Side chains at the interface of a minibinder and a zinc finger protein

The target was a small CPxCG-related zinc finger protein from Desulfobulbales: MKQMKCPDCGAQSFYVKDPDDRFTISEFSLEGGALEYTGEEPEDERIEVLDESEIFCDRCAWHDRLRAIKPTK

The starting design was a helical minibinder of 85 residues: SMSLSAYRYYAEMFRDMLDLLEREGSLSEPAIFFYRRHRNYISDNGDGDIADLLSRLDSALESGDYNAIRSALEEIISKLEAKLQ

In silico complex, binder last:
């Protein structure tokens, strides 16, 4: 069973990046087993996170598709 | 220590920060926040004196001194890109 955490450092906080501006991000947590946005952005400014979205570890340089760390049944 | 792909990722981050600084005259809050998110990982896992260079950048950001920020970024980029040669 896959754990919903960074495989390199174990962090459960991640972000997605705006394709046009690397410094525009939406931060989220997988700690509770479901995606929870944790940034200060208004809801209408949040970048959508899908299974195929590239997500980035909040603490180290790890990144991959969200589906890479989602559990499978 | 960091992989070569990690050195590339962070070298690109700092180069984007330098480009923003030179273009706008200052770093935006999002750019500073992005840097601070990764700062300790880079310090703990980078080679050589990267930790000292990051401390210089932190001090420069606190002071808001354009020349100090630019100088620190240039040295950090040089250090990280040296690992990619």
């Amino acid at each position: 069973m896959k754990q919903m955490k960074c495989p390199d450092c174990g962090a459960q906080s991640f972000y997605v990046k705006d394709p046009d501006d690397r410094f525009t991000i939406s931060e989220f947590s997988l700690e509770g087993g479901a995606l929870e946005y944790t940034g200060e952005e208004p809801e209408d400014e949040r970048i959508e996170v899908l299974d195929e979205s590239e997500i980035f570890c909040d603490r180290c340089a790890w990144h991959d598709r969200l589906r890479a760390i989602k559990p499978t049944k | 220590s960091m992989s070569l792909s990690a050195y590339r990722y962070y070298a690109e981050m700092f180069r984007d920060m330098l480009d923003l600084l030179e273009r706008e005259g200052s770093l935006s809050e999002p750019a500073i926040f992005f840097y601070r998110r990764h700062r300790n990982y880079i310090s703990d896992n980078g080679d050589g004196d990267i930790a000292d260079l990051l401390s210089r950048l932190d001090s420069a950001l606190e002071s808001g001194d354009y020349n100090a920020i630019r100088s620190a970024l240039e040295e950090i980029i040089s250090k990280l890109e040296a690992k990619l040669q």

The site combined the target's strand residues Tyr15, Lys17, Ile25, Glu27, Phe56, Cys57 and His63 with two of its loops, Arg22 to Thr24 and Asp58 to Ala61. The binder faced it with helices 1 and 2. All structures and binding outcomes here were computed, and none was measured at the bench. Each mutant was made from the reference, meaning the best design so far, and compared with it.

1. Y9F+D16A+P30N was predicted to be an improvement. On binder helix 1, Phe9 gave up the tyrosine's hydrogen bond to target Tyr15, but kept target Phe56 and Ala61 and reached His63. Ala16 still lay against target Arg22 and Phe23, without the salt bridge to Arg22. On helix 2, Asn30 kept the proline's contact with target Phe23 and added a hydrogen bond to Thr24. The new contacts may have outweighed the lost ones, though no single mutation could be credited. This mutant became the reference.

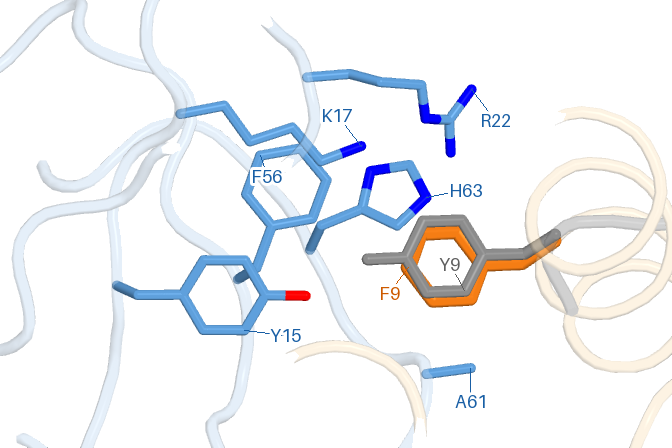
Y9F is shown with the old side chain in gray, the new one in orange, and target residues, including Tyr15, Phe56, Ala61 and His63, in blue. The close-ups each come from a single predicted structure, whose polar contacts are dashed; the text counts only contacts that most of the models share.

2. Predicted affinity for the target after F34I improved. The phenylalanine on binder helix 2 had touched target Tyr15, Lys17, Phe23 and Ile25, whereas isoleucine reached only Phe23 and Ile25. Nearby, binder Phe33 settled against target Ile25 and Glu27, binder Asn30 moved its hydrogen bond to the backbone of target Phe23, and binder Arg37 lost its packing against target Tyr15 and Glu27. A smaller hydrophobic side chain perhaps let the helix sit more comfortably. F34I was carried forward.

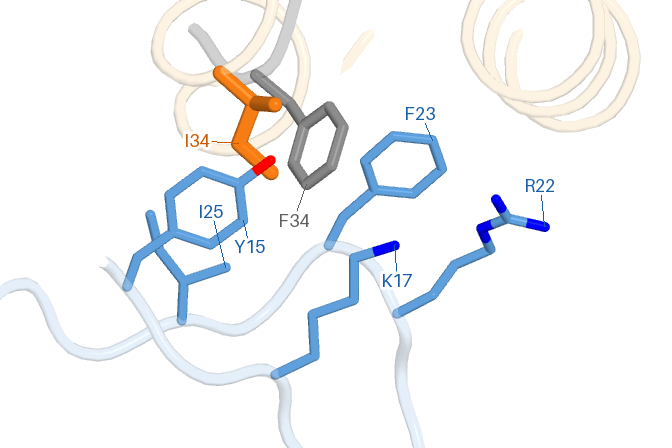
F34I is shown with target Tyr15, Lys17, Phe23 and Ile25.

3. For the A6V+F9Y mutant, the computed strength of binding shrank sharply. Binder Val6 pressed against target Ala61, which alanine had only grazed. Tyr9 met target Phe56, Ala61 and His63 as phenylalanine had, without recovering the hydrogen bond to Tyr15. Crowding by the valine or an unpaired hydroxyl could have been responsible, but the contacts did not settle the matter. Neither mutation was kept.

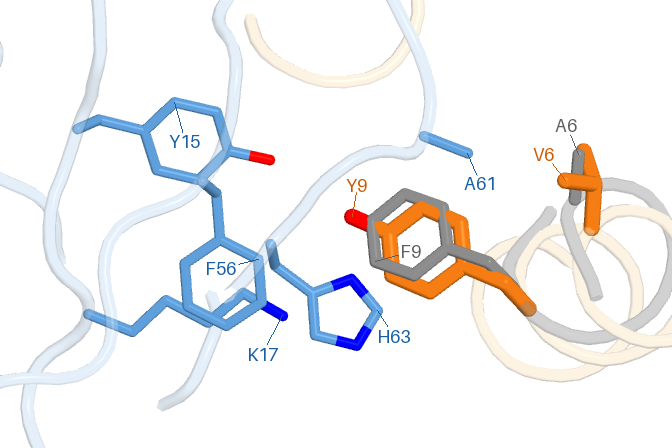
F9Y and A6V are shown with target Tyr15, Phe56, Ala61 and His63.

4. Taken alone, Y41A was expected to make binding far weaker than that of the reference. The tyrosine on binder helix 2 had rested on target Arg59 and Cys60, which alanine could hardly reach. A new salt bridge between binder Asp19 and target Arg22 did not compensate. The broad ring apparently covered this loop in a way that a methyl group could not, and Tyr41 stayed.

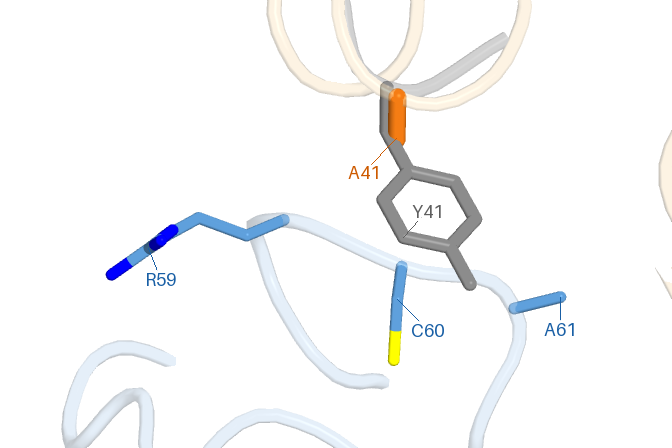
Y41A is shown with target Arg59, Cys60 and Ala61.

5. I34M+N40A was a predicted gain. Binder Met34 kept target Phe23, left Ile25 and reached Tyr15. Binder Arg37 also returned to Tyr15, and binder Asn30 moved its hydrogen bond back to target Thr24, while binder Phe33 lost its contacts. Position 40 made no lasting contact before or after. Flexible methionine may have spanned the target's rings without the rigid bulk of phenylalanine, and alanine may have steadied helix 2, but their effects were not separated. Both entered the reference.

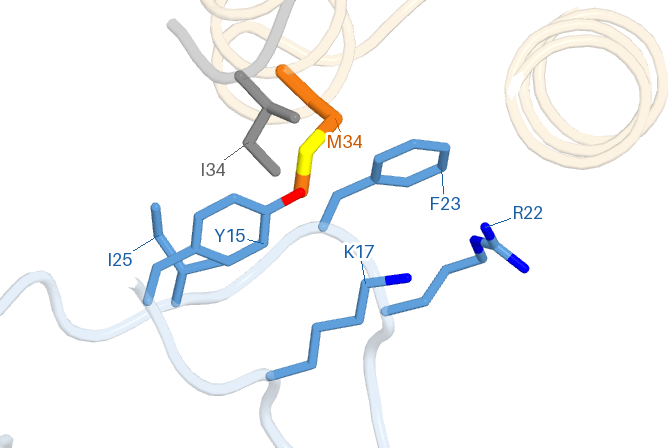
I34M is shown with target Tyr15, Phe23 and Ile25.

6. Modelled affinity after D44E was essentially unchanged. Neither acid at this position on binder helix 2 held a contact with the target, so lengthening the side chain while keeping its charge presumably had little to act on. The reference kept Asp44.

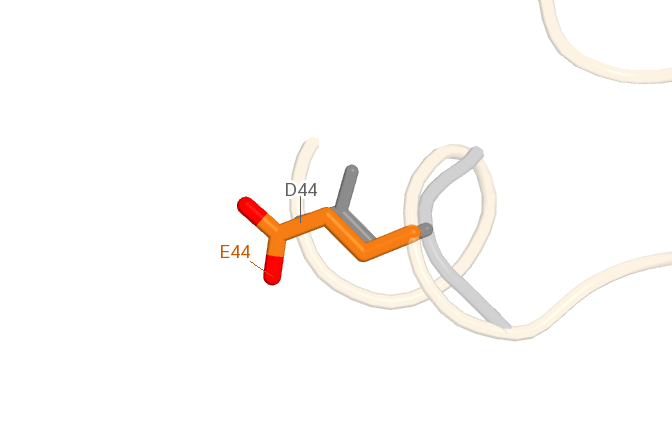
D44E is shown, with no target residue near enough to draw.

7. For the A16D+N67D mutant, the predicted strength of binding stayed about the same. Binder Asp16 lay against target Arg22 and Phe23, as alanine had, and restored the salt bridge to Arg22. Position 67, on helix 4, remained out of contact. Charged groups must shed some water to pair, which may explain why the bridge brought no evident benefit. The mutant was set aside.

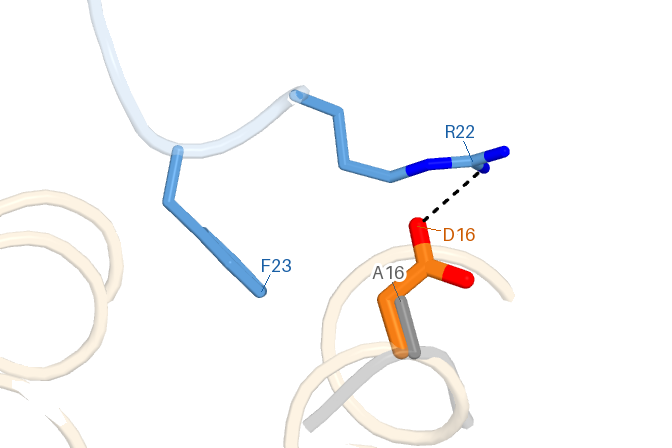
A16D is shown with target Arg22 and Phe23.

8. The A16D+E75K mutant was expected to bind about as tightly as the reference. Binder Asp16 again paired with target Arg22, and the charge reversal on helix 4 involved no steady target contact. A similar result with a different companion mutation strengthened the inference that this salt bridge was optional. The reference stood.

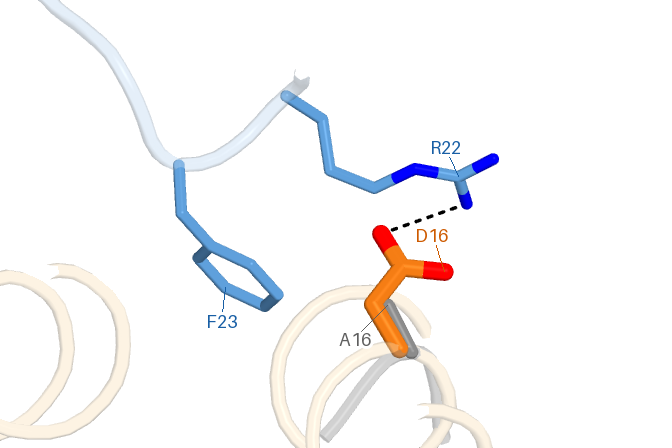
A16D is shown beside the target's Arg22 and Phe23.

9. A16V was predicted to be a setback. Valine touched the same target residues as alanine, Arg22 and Phe23, so the contacts alone did not explain the loss. Because aspartate had been tolerated, shape seemed a likelier cause than size: valine branches next to the backbone, which could have strained this turn of binder helix 1 or crowded the target loop. Ala16 was retained.

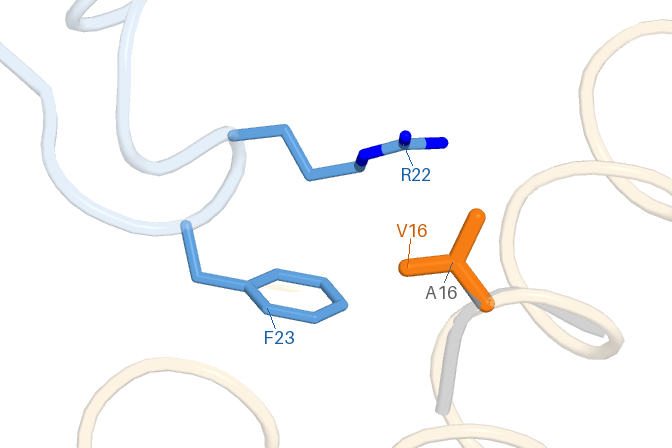
A16V is shown with target Arg22 and Phe23.

10. Computed affinity after Y10L+M17D was greatly reduced. Binder Tyr10 had lain against target Ala61 and hydrogen-bonded to its backbone, and leucine did neither. Binder Met17 had covered part of target Phe23, which aspartate only brushed, and binder Met34 lost that ring too. Shifts elsewhere, including a hydrogen bond from binder His38 to the backbone of target Cys60, did not make up the difference. Losing the tyrosine's reach and placing a charge beside a hydrophobic ring were both plausible causes. The pair was discarded.

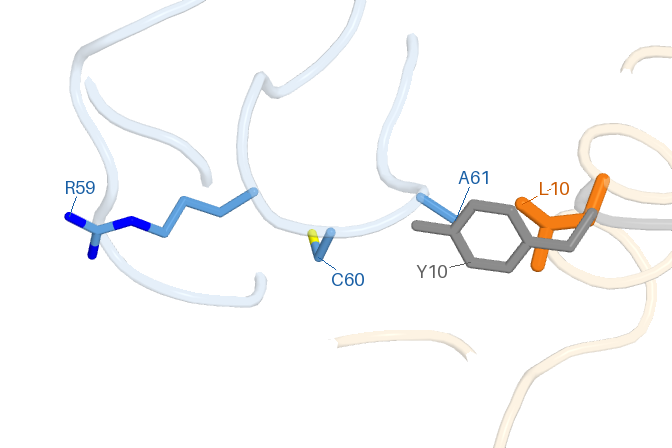
Y10L is shown with target Arg59, Cys60 and Ala61.

11. For the F9Y+A16Q+Y41R mutant, the modelled strength of binding fell steeply. Binder Tyr9 regained its hydrogen bond to target Tyr15, Gln16 kept alanine's partners, and Arg41 stayed on target Arg59 and Cys60 while bonding to the Arg59 backbone. Binder Arg37 lost its packing against target Asp58. Added hydrogen bonds were thus no guarantee of a better prediction. Setting one arginine against another may have been costly, although the blame could not be divided. None of the mutations was kept.

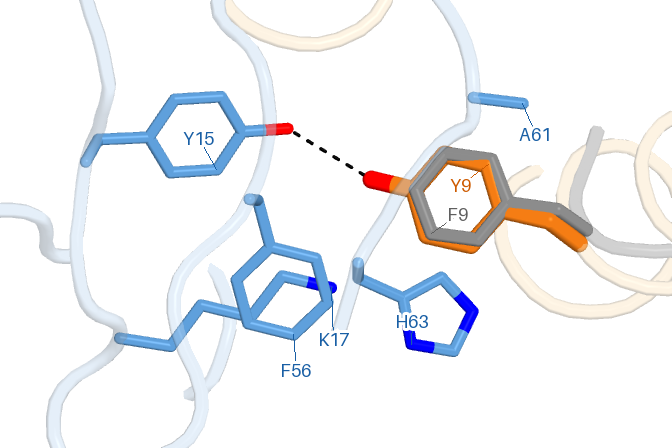
F9Y is shown with target Tyr15, Phe56, Ala61 and His63.

12. The L4V+L84I mutant was predicted to hold the target about as tightly as the reference. These conservative changes lay near the binder's two ends, with no steady target contact before or after. The hydrogen bond from binder Asn30 to target Thr24 disappeared at no evident cost, suggesting that it contributed little. Both leucines stayed.

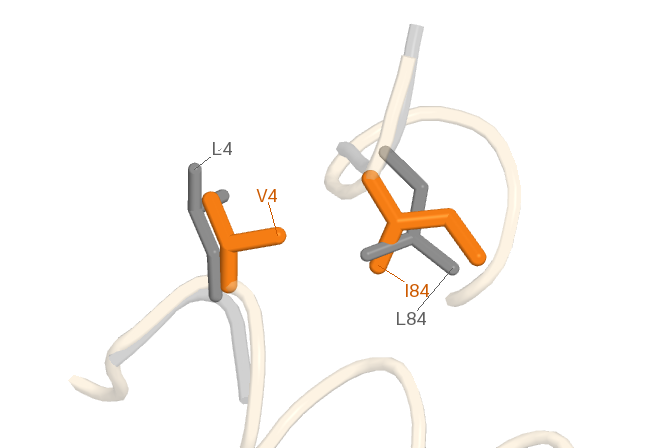
L4V and L84I are shown, with no target residue near enough to draw.

13. L20V was, by prediction, a wash. Valine on binder helix 1 still reached target Phe23, so a shorter hydrophobic side chain seemed sufficient. The contrast with A16V, one helical turn away, suggested that the cost of branching depended on the immediate surroundings. The reference kept Leu20.

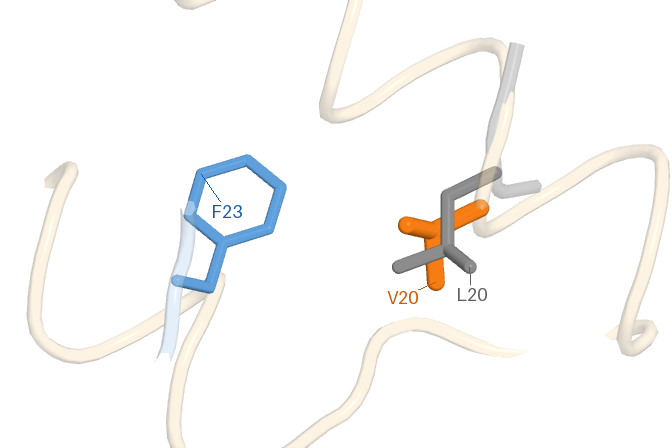
L20V is shown with target Phe23.

14. Predicted affinity after E12I+N30H+R37E dropped severely. The mutant could not be placed reliably on the target, so its contacts were unknown. In the reference, binder Glu12 had skimmed target Arg22, binder Asn30 had met target Phe23 and Thr24, and binder Arg37 had formed salt bridges with target Glu27 and Asp58. Repulsion between Glu37 and those acids was a reasonable suspect, though it was not tested alone. The mutant was dropped.

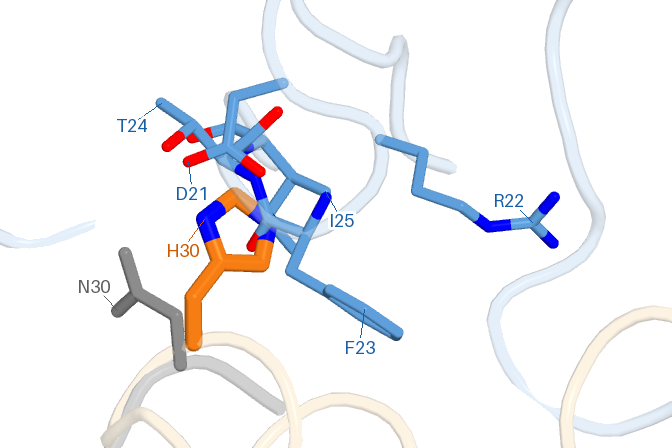
N30H is shown with target Arg22, Phe23 and Thr24, with the mutant laid onto the reference's pose.

15. For the F9M+A16I+A31V mutant, the expected strength of binding shrank drastically, and again no dependable arrangement of the complex emerged. The mutations removed the binder ring that had met target Phe56, Ala61 and His63, and put branched side chains where alanines had fitted against target Phe23. Harm from Ile16 would have been consistent with A16V, but any of the changes could have contributed. The reference was unchanged.

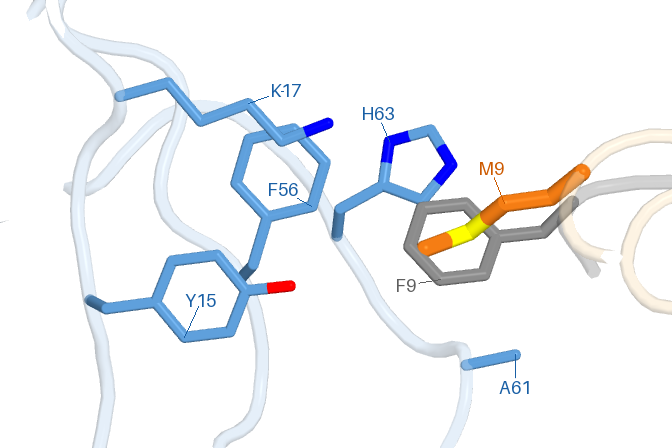
F9M is shown with target Tyr15, Phe56, Ala61 and His63.

16. Taken alone, R37Q gave a mutant predicted to bind less tightly than the reference. Glutamine replaced the salt bridges to target Glu27 and Asp58 with hydrogen bonds, and lost the arginine's packing against them and Tyr15. Binder Phe33 gained contact with target Ile25 and Glu27 without offsetting this. The acidic patch apparently preferred a long, positive side chain to a neutral donor, and Arg37 stayed.

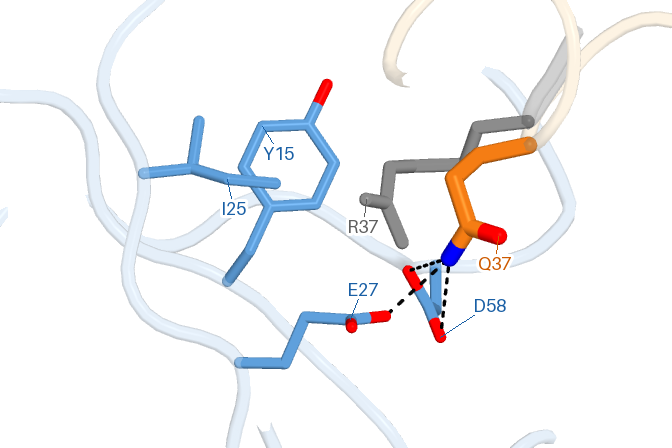
R37Q is shown with target Tyr15, Ile25, Glu27 and Asp58.

The best design overall was mutant 5, which differed from the start by Y9F+D16A+P30N+F34M+N40A. It was predicted to bind far better than the starting design, and its interface was modelled with confidence.

Its sequence was: SMSLSAYRFYAEMFRAMLDLLEREGSLSENAIFMYRRHRAYISDNGDGDIADLLSRLDSALESGDYNAIRSALEEIISKLEAKLQ

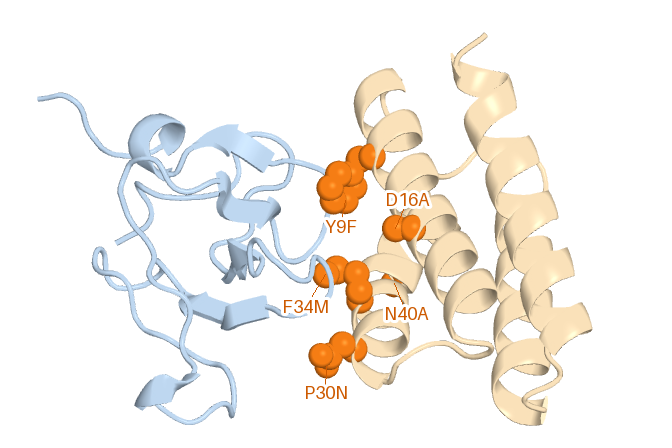
The whole final complex is shown with the target in pale blue, the binder in pale orange, and the side chains that differ from the start as orange spheres.

The predictions favored a binder that surrounded target Phe23 with mostly nonpolar side chains of modest bulk: Ala16, Met17, Leu20, Ala31 and Met34, with Asn30 alongside. At binder position 34, isoleucine did better than phenylalanine, and methionine, together with Ala40, did better still. Position 20 accepted valine, whereas position 16 tolerated aspartate but not valine.

Across the rest of the site, they favored aromatic residues and a well-placed positive charge. Single mutations supported binder Tyr41 against target Arg59 and Cys60, and binder Arg37 against target Glu27 and Asp58. The case for binder Phe9 and Tyr10 around target Ala61 rested on combined mutations, and binder His38, which bonded to target Tyr15, was never varied. The predictions argued against trimming binder Tyr41 or removing the charge of Arg37 and, less certainly, against an acid at position 17, arginine at 41, or added bulk at 6 and 31. Mutants changed only outside the interface made little predicted difference.